# Reshaping an antibody against ZNRF1

An arginine on a helix of the target, the E3 ubiquitin-protein ligase ZNRF1 from Strongyloidea, met acidic side chains of the starting antibody Fv. Nothing here was measured in an experiment: all structures and binding effects were computed.

Target sequence: MENSHNWGAEDMTCPICHKTVPSDEADVHLVMCLTRPKITYNDDVLTEDKGECSICLEEMLTGAVIARLPCLCIYHKQCIDDWFKRKNCCPEHPGDD

Starting Fv: VH: EVQLQQSGPELVKPGASVKISCKASGYYIIESDMHWVKQSHGKSLEWVGYTLGATGDTGYNQKFKSKATLTLDNSSRTAYMELRSLTSEDSAVYYCVREDEVGPRTRIGYWGQGTTLTVSS VL: DIKMTQSPSSMYASLGERVTITCKASQGIYNKVSWFQQKPGKSPKTLIYRASTLMDGVPSRFSGSGSGQDYSLTISSLEYEDMGIYYCLQDMNIRFTFGAGTKLELK

The predicted pose of the binder on its target:
Amino acid sequence: MENSHNWGAEDMTCPICHKTVPSDEADVHLVMCLTRPKITYNDDVLTEDKGECSICLEEMLTGAVIARLPCLCIYHKQCIDDWFKRKNCCPEHPGDD
Amino acid sequence: EVQLQQSGPELVKPGASVKISCKASGYYIIESDMHWVKQSHGKSLEWVGYTLGATGDTGYNQKFKSKATLTLDNSSRTAYMELRSLTSEDSAVYYCVREDEVGPRTRIGYWGQGTTLTVSS
Amino acid sequence: DIKMTQSPSSMYASLGERVTITCKASQGIYNKVSWFQQKPGKSPKTLIYRASTLMDGVPSRFSGSGSGQDYSLTISSLEYEDMGIYYCLQDMNIRFTFGAGTKLELK
């Protein structure tokens, strides 16, 4: 009746979208997550400074090539392109669809 | 605690193939990526390629595209590098190297103990 | 490929001395640089990742700094156990290139 298992081991973080899912649902979630369309973004060249890229922690200065995600977060294009080689989520909004 | 345990030393003849393994402990292999690095004769380091843990996608240094095949076996938490058509120039120490995530950044933080390959003519 | 130019190729230093090793990338690499140490007959040990973040268990006398194309590893006060070869590594586009290494020897 009582569960003697370690209670912290029941959830897993998806390596693609960072959504936390129960471990007994993780394989199904991963299969579905790998088949979702890739997040697309608009690229742009900044005409004013926009503060720090949270991926690299360097400033996004005037003249930098950036990406604007649908959630309106911005990053250096190089930084988000490398992130999207492994992930399909916004770095600031992990777990959101 | 993360550990990468590589297969033992190999002594092989020219023209043969060898498959070097790298077994991961302390994490799910799909949560990180595995790189392979060749270290020739003391000092020279060359990147062979990667396998992404989540997707199985591979990327290779052009120099090694016809030499190496990189694979993963998720069930055994083991990465493999097969080297084929061996010559004396392939004699080296080969390392697996784990790249994992810390927030929105990655960490190239963990090296296997190395596998010495000797190709003896 | 992004070239990493590491300096110096070797150096002698005394115990307690401040040591600085540099790497220059052929383009901006957005802090995608790691520093690792290799002692004779041993596997590499990462000291610093993402330019400035220490690995767990690495003594605080090690530090990394830099941005853009120019990066440094500093040992604030050299200890005997710090002898060995130091390398930088960049990983833009999930592709590694390495500095040629710096051999650090006791004076």

Numbering ran sequentially along each chain. Residues marked heavy or light belonged to the antibody, and all others to the target.

That arginine, Arg86, formed salt bridges with heavy Asp33 and heavy Glu99. Heavy Arg105 lay against the hydrophobic Ile55 and Leu57, while the light chain reached Cys56, Glu58 and the helix bearing Asp82. Each mutant was built on the best design so far, the working design, and compared with it.

## Heavy L52D and light Y30H

With heavy L52D and light Y30H, predicted affinity fell sharply. Light Tyr30, in CDR-L1, had rested against Cys56, His76, Gln78 and Cys79, while heavy Leu52 had only grazed Lys85. The smaller histidine may have covered the tyrosine's patch poorly, but no reliable pose emerged to show it.

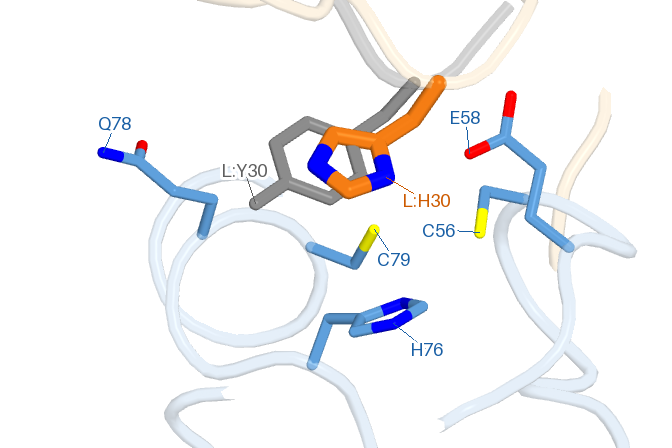
Light Y30H overlaid on the earlier pose near target Cys56, His76 and Gln78, with the old side chain gray, the new orange and target residues blue. Each close-up shows one of several predicted models, with close polar atoms joined by dashes; some don't hold up in repeat predictions, and the text doesn't count them.

## Heavy Y28S, light Y30F and light K32Y

Predicted affinity fell steeply for heavy Y28S, light Y30F and light K32Y. Heavy Tyr28 had lacked a steady contact, but light Lys32 had formed a salt bridge with Asp82, which tyrosine could not supply. Losing that charge or the light Tyr30 hydroxyl may have mattered, though the mutant's placement was uncertain.

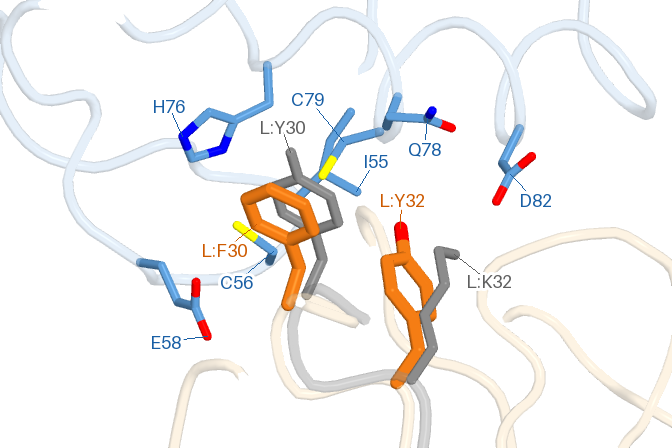
Light Y30F and K32Y overlaid on the earlier pose near target Cys56, His76 and Asp82.

## Heavy R105D, light Y30F and light N31D

Heavy R105D, light Y30F and light N31D brought a large fall in predicted affinity. Heavy Arg105 had hydrogen-bonded to the Ser54 and Ile55 backbone, and light Asn31 to that of Cys56. Aspartate side chains could not donate such bonds, and Glu58 might have repelled light Asp31. Without a dependable pose, this remained inference.

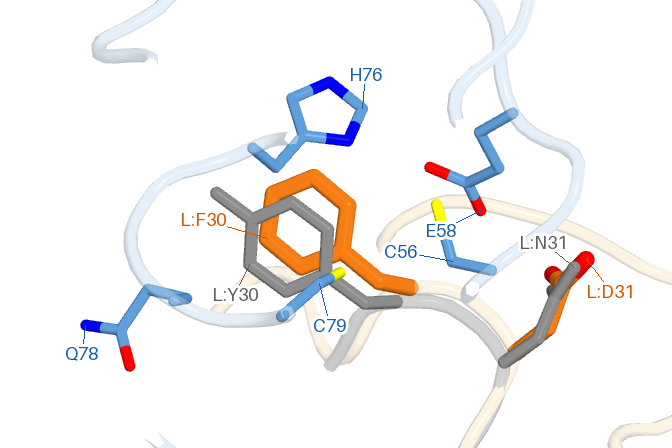
Light Y30F and N31D overlaid on the earlier pose near target Cys56, Glu58 and His76.

## Heavy D33Q, R105W and T106E

Combining heavy D33Q, R105W and T106E made predicted affinity fall far, leaving no convincing pose. The mutant gave up the heavy Asp33 charge that had paired with Arg86, and put a bulky ring where arginine had met Ile55. Heavy Thr106 had merely brushed Arg86, and its replacement could not be judged separately.

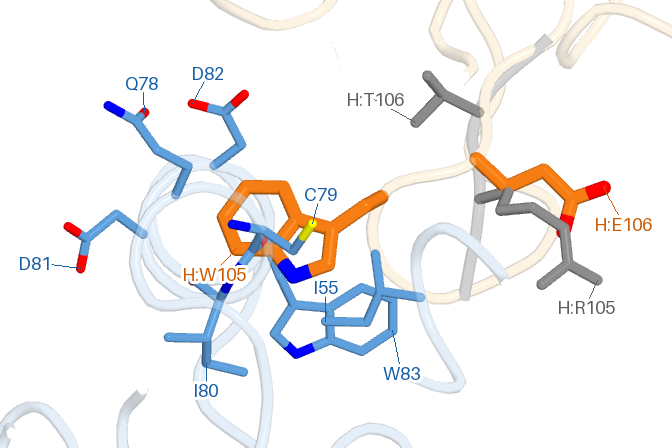
Heavy R105W and T106E overlaid on the earlier pose near target Ile55, Asp82 and Trp83.

## Heavy A54V, heavy T55N and light N93S

Predicted affinity fell heavily after heavy A54V, heavy T55N and light N93S. In CDR-H2, heavy Ala54 had sat against Pro15, and heavy Thr55 had skimmed Ile16 and Leu34. Light Asn93 had hydrogen-bonded to Lys85. The new contacts were unresolved, but valine may have been too wide or serine too short. The start remained the working design.

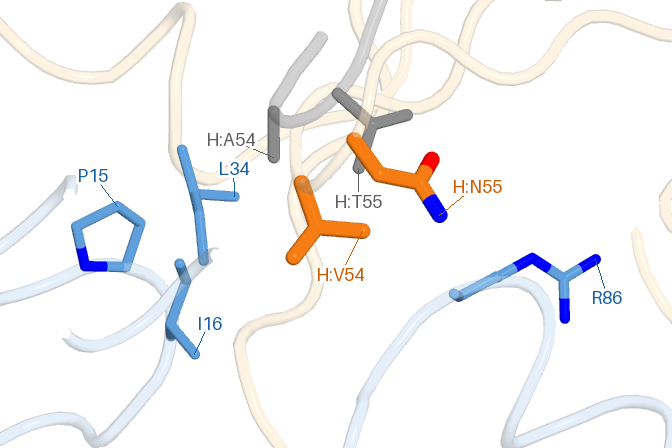
Heavy A54V and T55N near target Pro15, Ile16 and Leu34.

## Heavy E99Q, heavy R105L and light I94L

With heavy E99Q, heavy R105L and light I94L, predicted affinity rose. In CDR-H3, heavy Leu105 lost the arginine's backbone bonds but stayed against Leu57, a natural hydrophobic partner. Heavy Gln99 surrendered the Arg86 salt bridge, while light Leu94 kept contact with Lys85 and Arg86.

Elsewhere, heavy Ile30 reached Met12, and heavy Tyr28 met Ser23 and hydrogen-bonded to Glu10. A better overall fit perhaps outweighed the lost polar bonds. No substitution could claim the gain alone, and all three entered the working design.

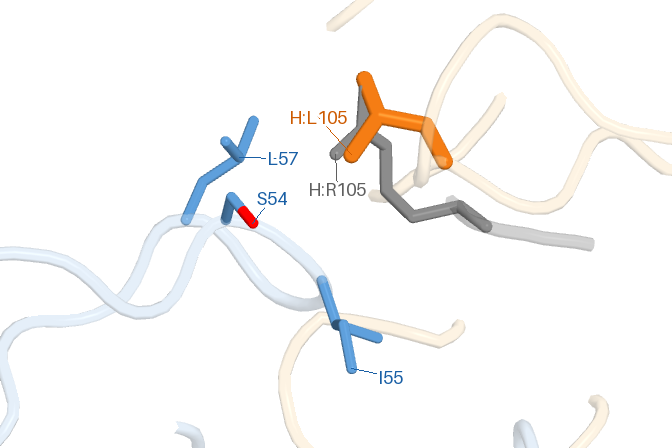
Heavy R105L beside target Ser54, Ile55 and Leu57.

## Heavy T106E and light R50I

Predicted affinity rose for heavy T106E with light R50I. Where threonine had hardly reached Arg86, heavy Glu106 formed a salt bridge and also leaned on Trp83. In CDR-L2, an arginine that had grazed Ile55 became an isoleucine nestled against Leu57. Charge pairing or hydrophobic packing could have explained the gain, and both substitutions were kept.

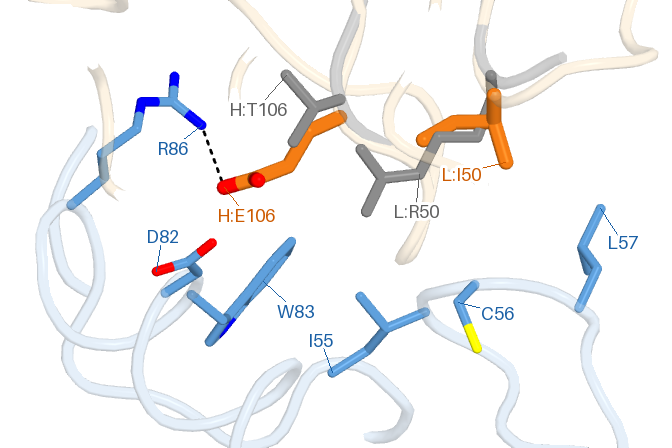
Heavy T106E and light R50I near target Leu57, Trp83 and Arg86.

## Heavy Y28N and light L94Y

Heavy Y28N and light L94Y produced a fall in predicted affinity. Heavy Asn28 lost the tyrosine's contacts with Glu10 and Ser23 and only skimmed Met12. Light Tyr94 kept Arg86 but let go of Lys85, and heavy Gln99 lost the hold on Arg86 it had just gained. Either region could have been responsible, and neither substitution was kept.

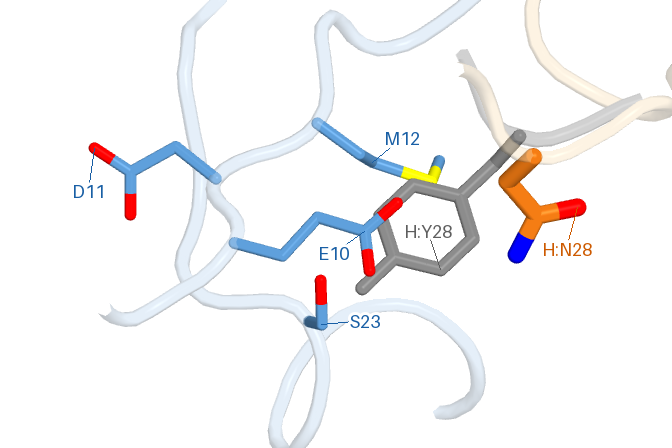
Heavy Y28N near target Glu10, Met12 and Ser23.

## Heavy D33L, G103L and P104L

A steep fall in predicted affinity followed heavy D33L, G103L and P104L. Heavy Gly103 had lain just beside Trp83, and heavy Pro104 against Ser54 and Pro91. Leucines may have distorted this loop, and the heavy Asp33 charge facing Arg86 was again removed. No trustworthy pose distinguished these explanations.

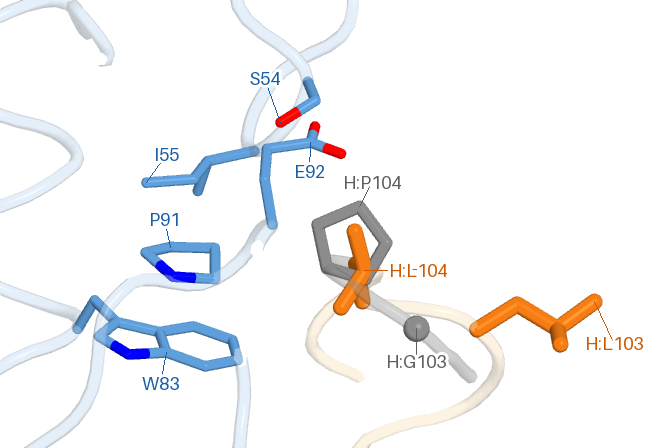
Heavy G103L and P104L near target Ser54, Trp83 and Pro91.

## Heavy E31H, light N31D and light I50L

For heavy E31H, light N31D and light I50L, predicted affinity fell sharply, and the antibody could not be placed reliably. Heavy Glu31 had touched Met12 and hydrogen-bonded to the Thr13 backbone, and light Ile50 had met Leu57. Either fit may have suffered, and light Asp31 again risked repulsion from Glu58.

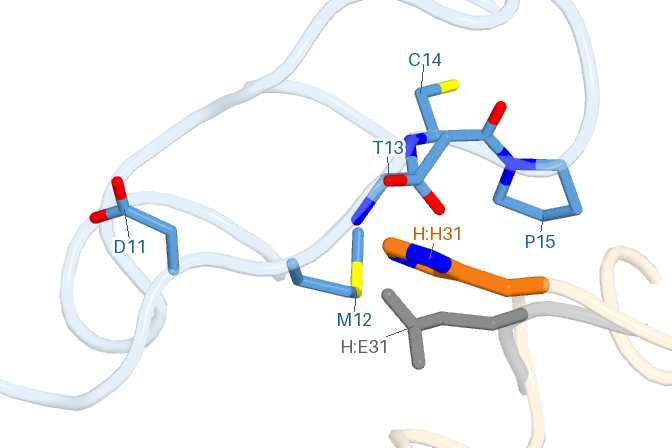
Heavy E31H overlaid on the earlier pose near target Met12, Thr13 and Pro15.

## Heavy E101I and light L94S

Predicted affinity fell with heavy E101I and light L94S. Heavy Ile101 still lay against His18, Trp83 and Lys87, but lacked the glutamate's hydrogen bond to His18 and salt bridges to Arg86 and Lys87. Light Ser94 traded leucine's packing for a hydrogen bond to Arg86. This basic patch seemed to favor opposite charge, nonpolar cover for its long side chains, or both.

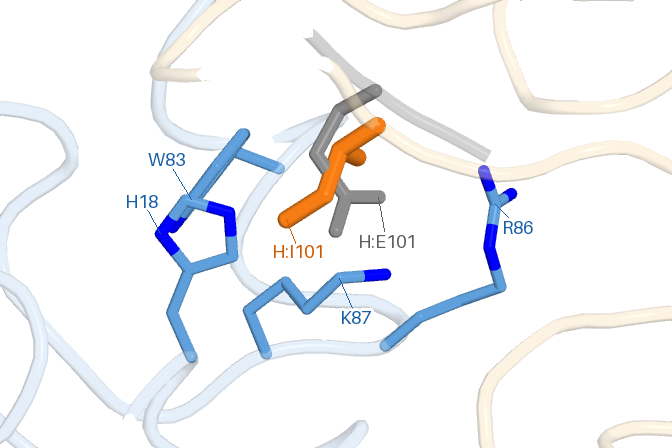
Heavy E101I among target His18, Trp83, Arg86 and Lys87.

## Heavy E106D and light M92Y

Pairing heavy E106D with light M92Y gave a large fall in predicted affinity. Aspartate may have been too short to reach Arg86 as glutamate had. Alternatively, tyrosine may have crowded Gln78 and Asp82, which light Met92 had scarcely touched. The pose was too uncertain to say.

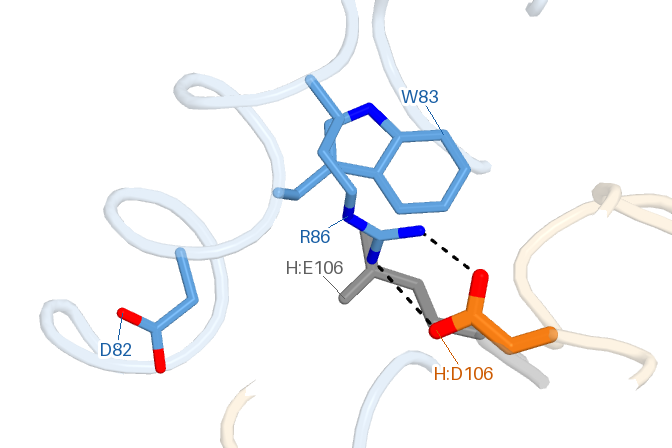
Heavy E106D near target Asp82, Trp83 and Arg86.

## Heavy I30G and light K32N

After heavy I30G and light K32N, predicted affinity fell a long way. Glycine removed the hydrophobic side chain that had met Met12, and asparagine removed a positive charge beside Asp82. Both were plausible costs, although no credible pose confirmed either.

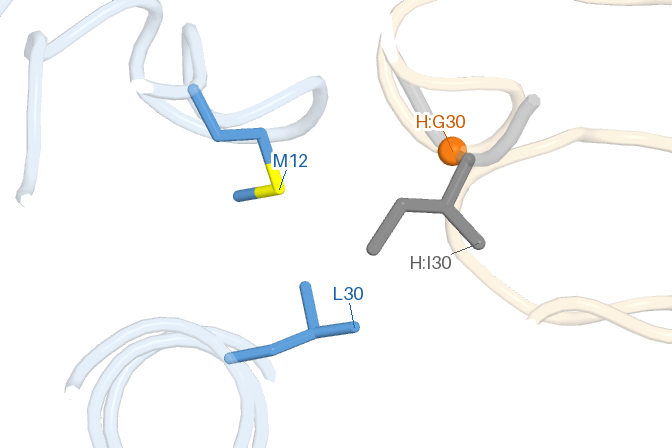
Heavy I30G overlaid on the earlier pose near target Met12 and Leu30.

## Heavy E31D, E101Y and P104A

Heavy E31D, E101Y and P104A made predicted affinity fall. The shorter heavy Asp31 lost the Thr13 backbone bond. Heavy Tyr101 hydrogen-bonded to Arg86 but could form no salt bridges, and heavy Ala104 touched Trp83 instead of Ser54 and Pro91. Reach and charge both seemed relevant, and the working design stayed unchanged.

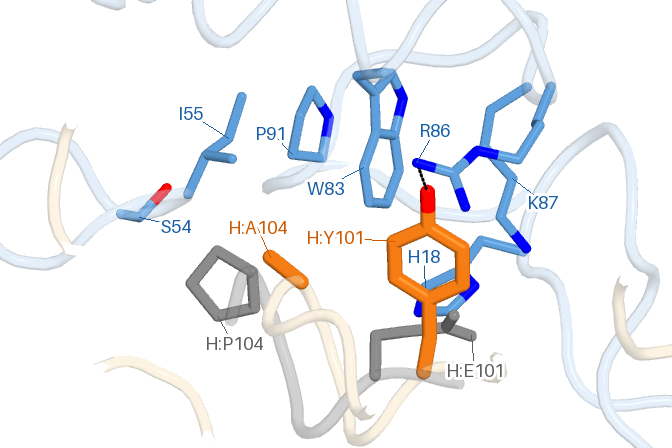
Heavy E101Y and P104A near target His18, Trp83, Arg86 and Lys87.

## Heavy Y28N, heavy E106T and light K32R

Predicted affinity rose with heavy Y28N, heavy E106T and light K32R, and all were kept. Light Arg32 formed a salt bridge with Asp82, which the lysine by then had only rested against. Heavy Asn28 again lost Glu10 and Ser23, and the restored heavy Thr106 gave up the Arg86 salt bridge. The arginine was the likeliest source of the gain, though it was never tested alone.

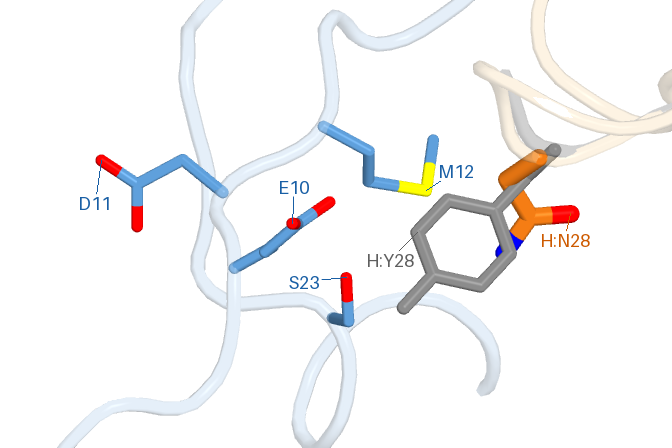
Heavy Y28N beside target Glu10, Asp11, Met12 and Ser23.

## The substitutions taken together

That last mutant was the best overall, with predicted affinity far above the start and a confidently modelled interface. It carried heavy Y28N, E99Q and R105L, and light K32R, R50I and I94L.

Final Fv: VH: EVQLQQSGPELVKPGASVKISCKASGYNIIESDMHWVKQSHGKSLEWVGYTLGATGDTGYNQKFKSKATLTLDNSSRTAYMELRSLTSEDSAVYYCVRQDEVGPLTRIGYWGQGTTLTVSS VL: DIKMTQSPSSMYASLGERVTITCKASQGIYNRVSWFQQKPGKSPKTLIYIASTLMDGVPSRFSGSGSGQDYSLTISSLEYEDMGIYYCLQDMNLRFTFGAGTKLELK

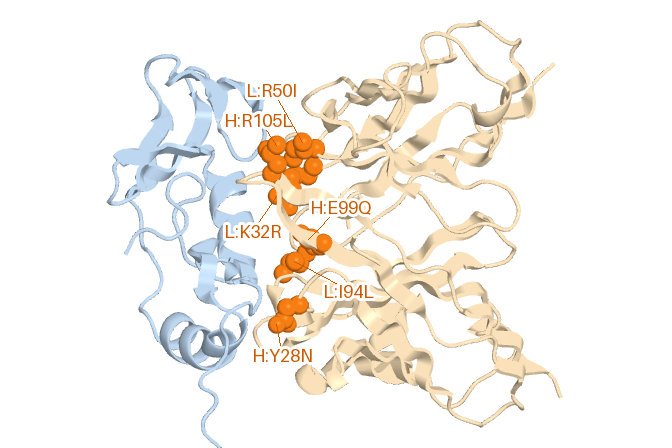
The final complex, with the target pale blue, the antibody pale orange and side chains differing from the start as orange spheres.

What did this target want? Substitutions always came in groups, so each preference was an inference. The predictions favored matched charges: acids at heavy 33 and 101 for the Arg86 and Lys87 patch, and arginine at light 32 for Asp82. They favored aliphatic side chains at heavy 105 and light 50 against Leu57, at heavy 30 against Met12, and at light 94 along Lys85 and Arg86. The best design also retained the ring of light Tyr30, the small heavy Ala54, and hydrogen bonds from light Asn31 and heavy Glu31 to the target backbone.

Salt bridges from heavy 99 and 106 appeared dispensable, as did the ring at heavy 28. The predictions argued against neutralizing heavy 33, heavy 101 or light 32, adding bulk at heavy 103 and 104, and placing an acid at light 31 beside target Glu58.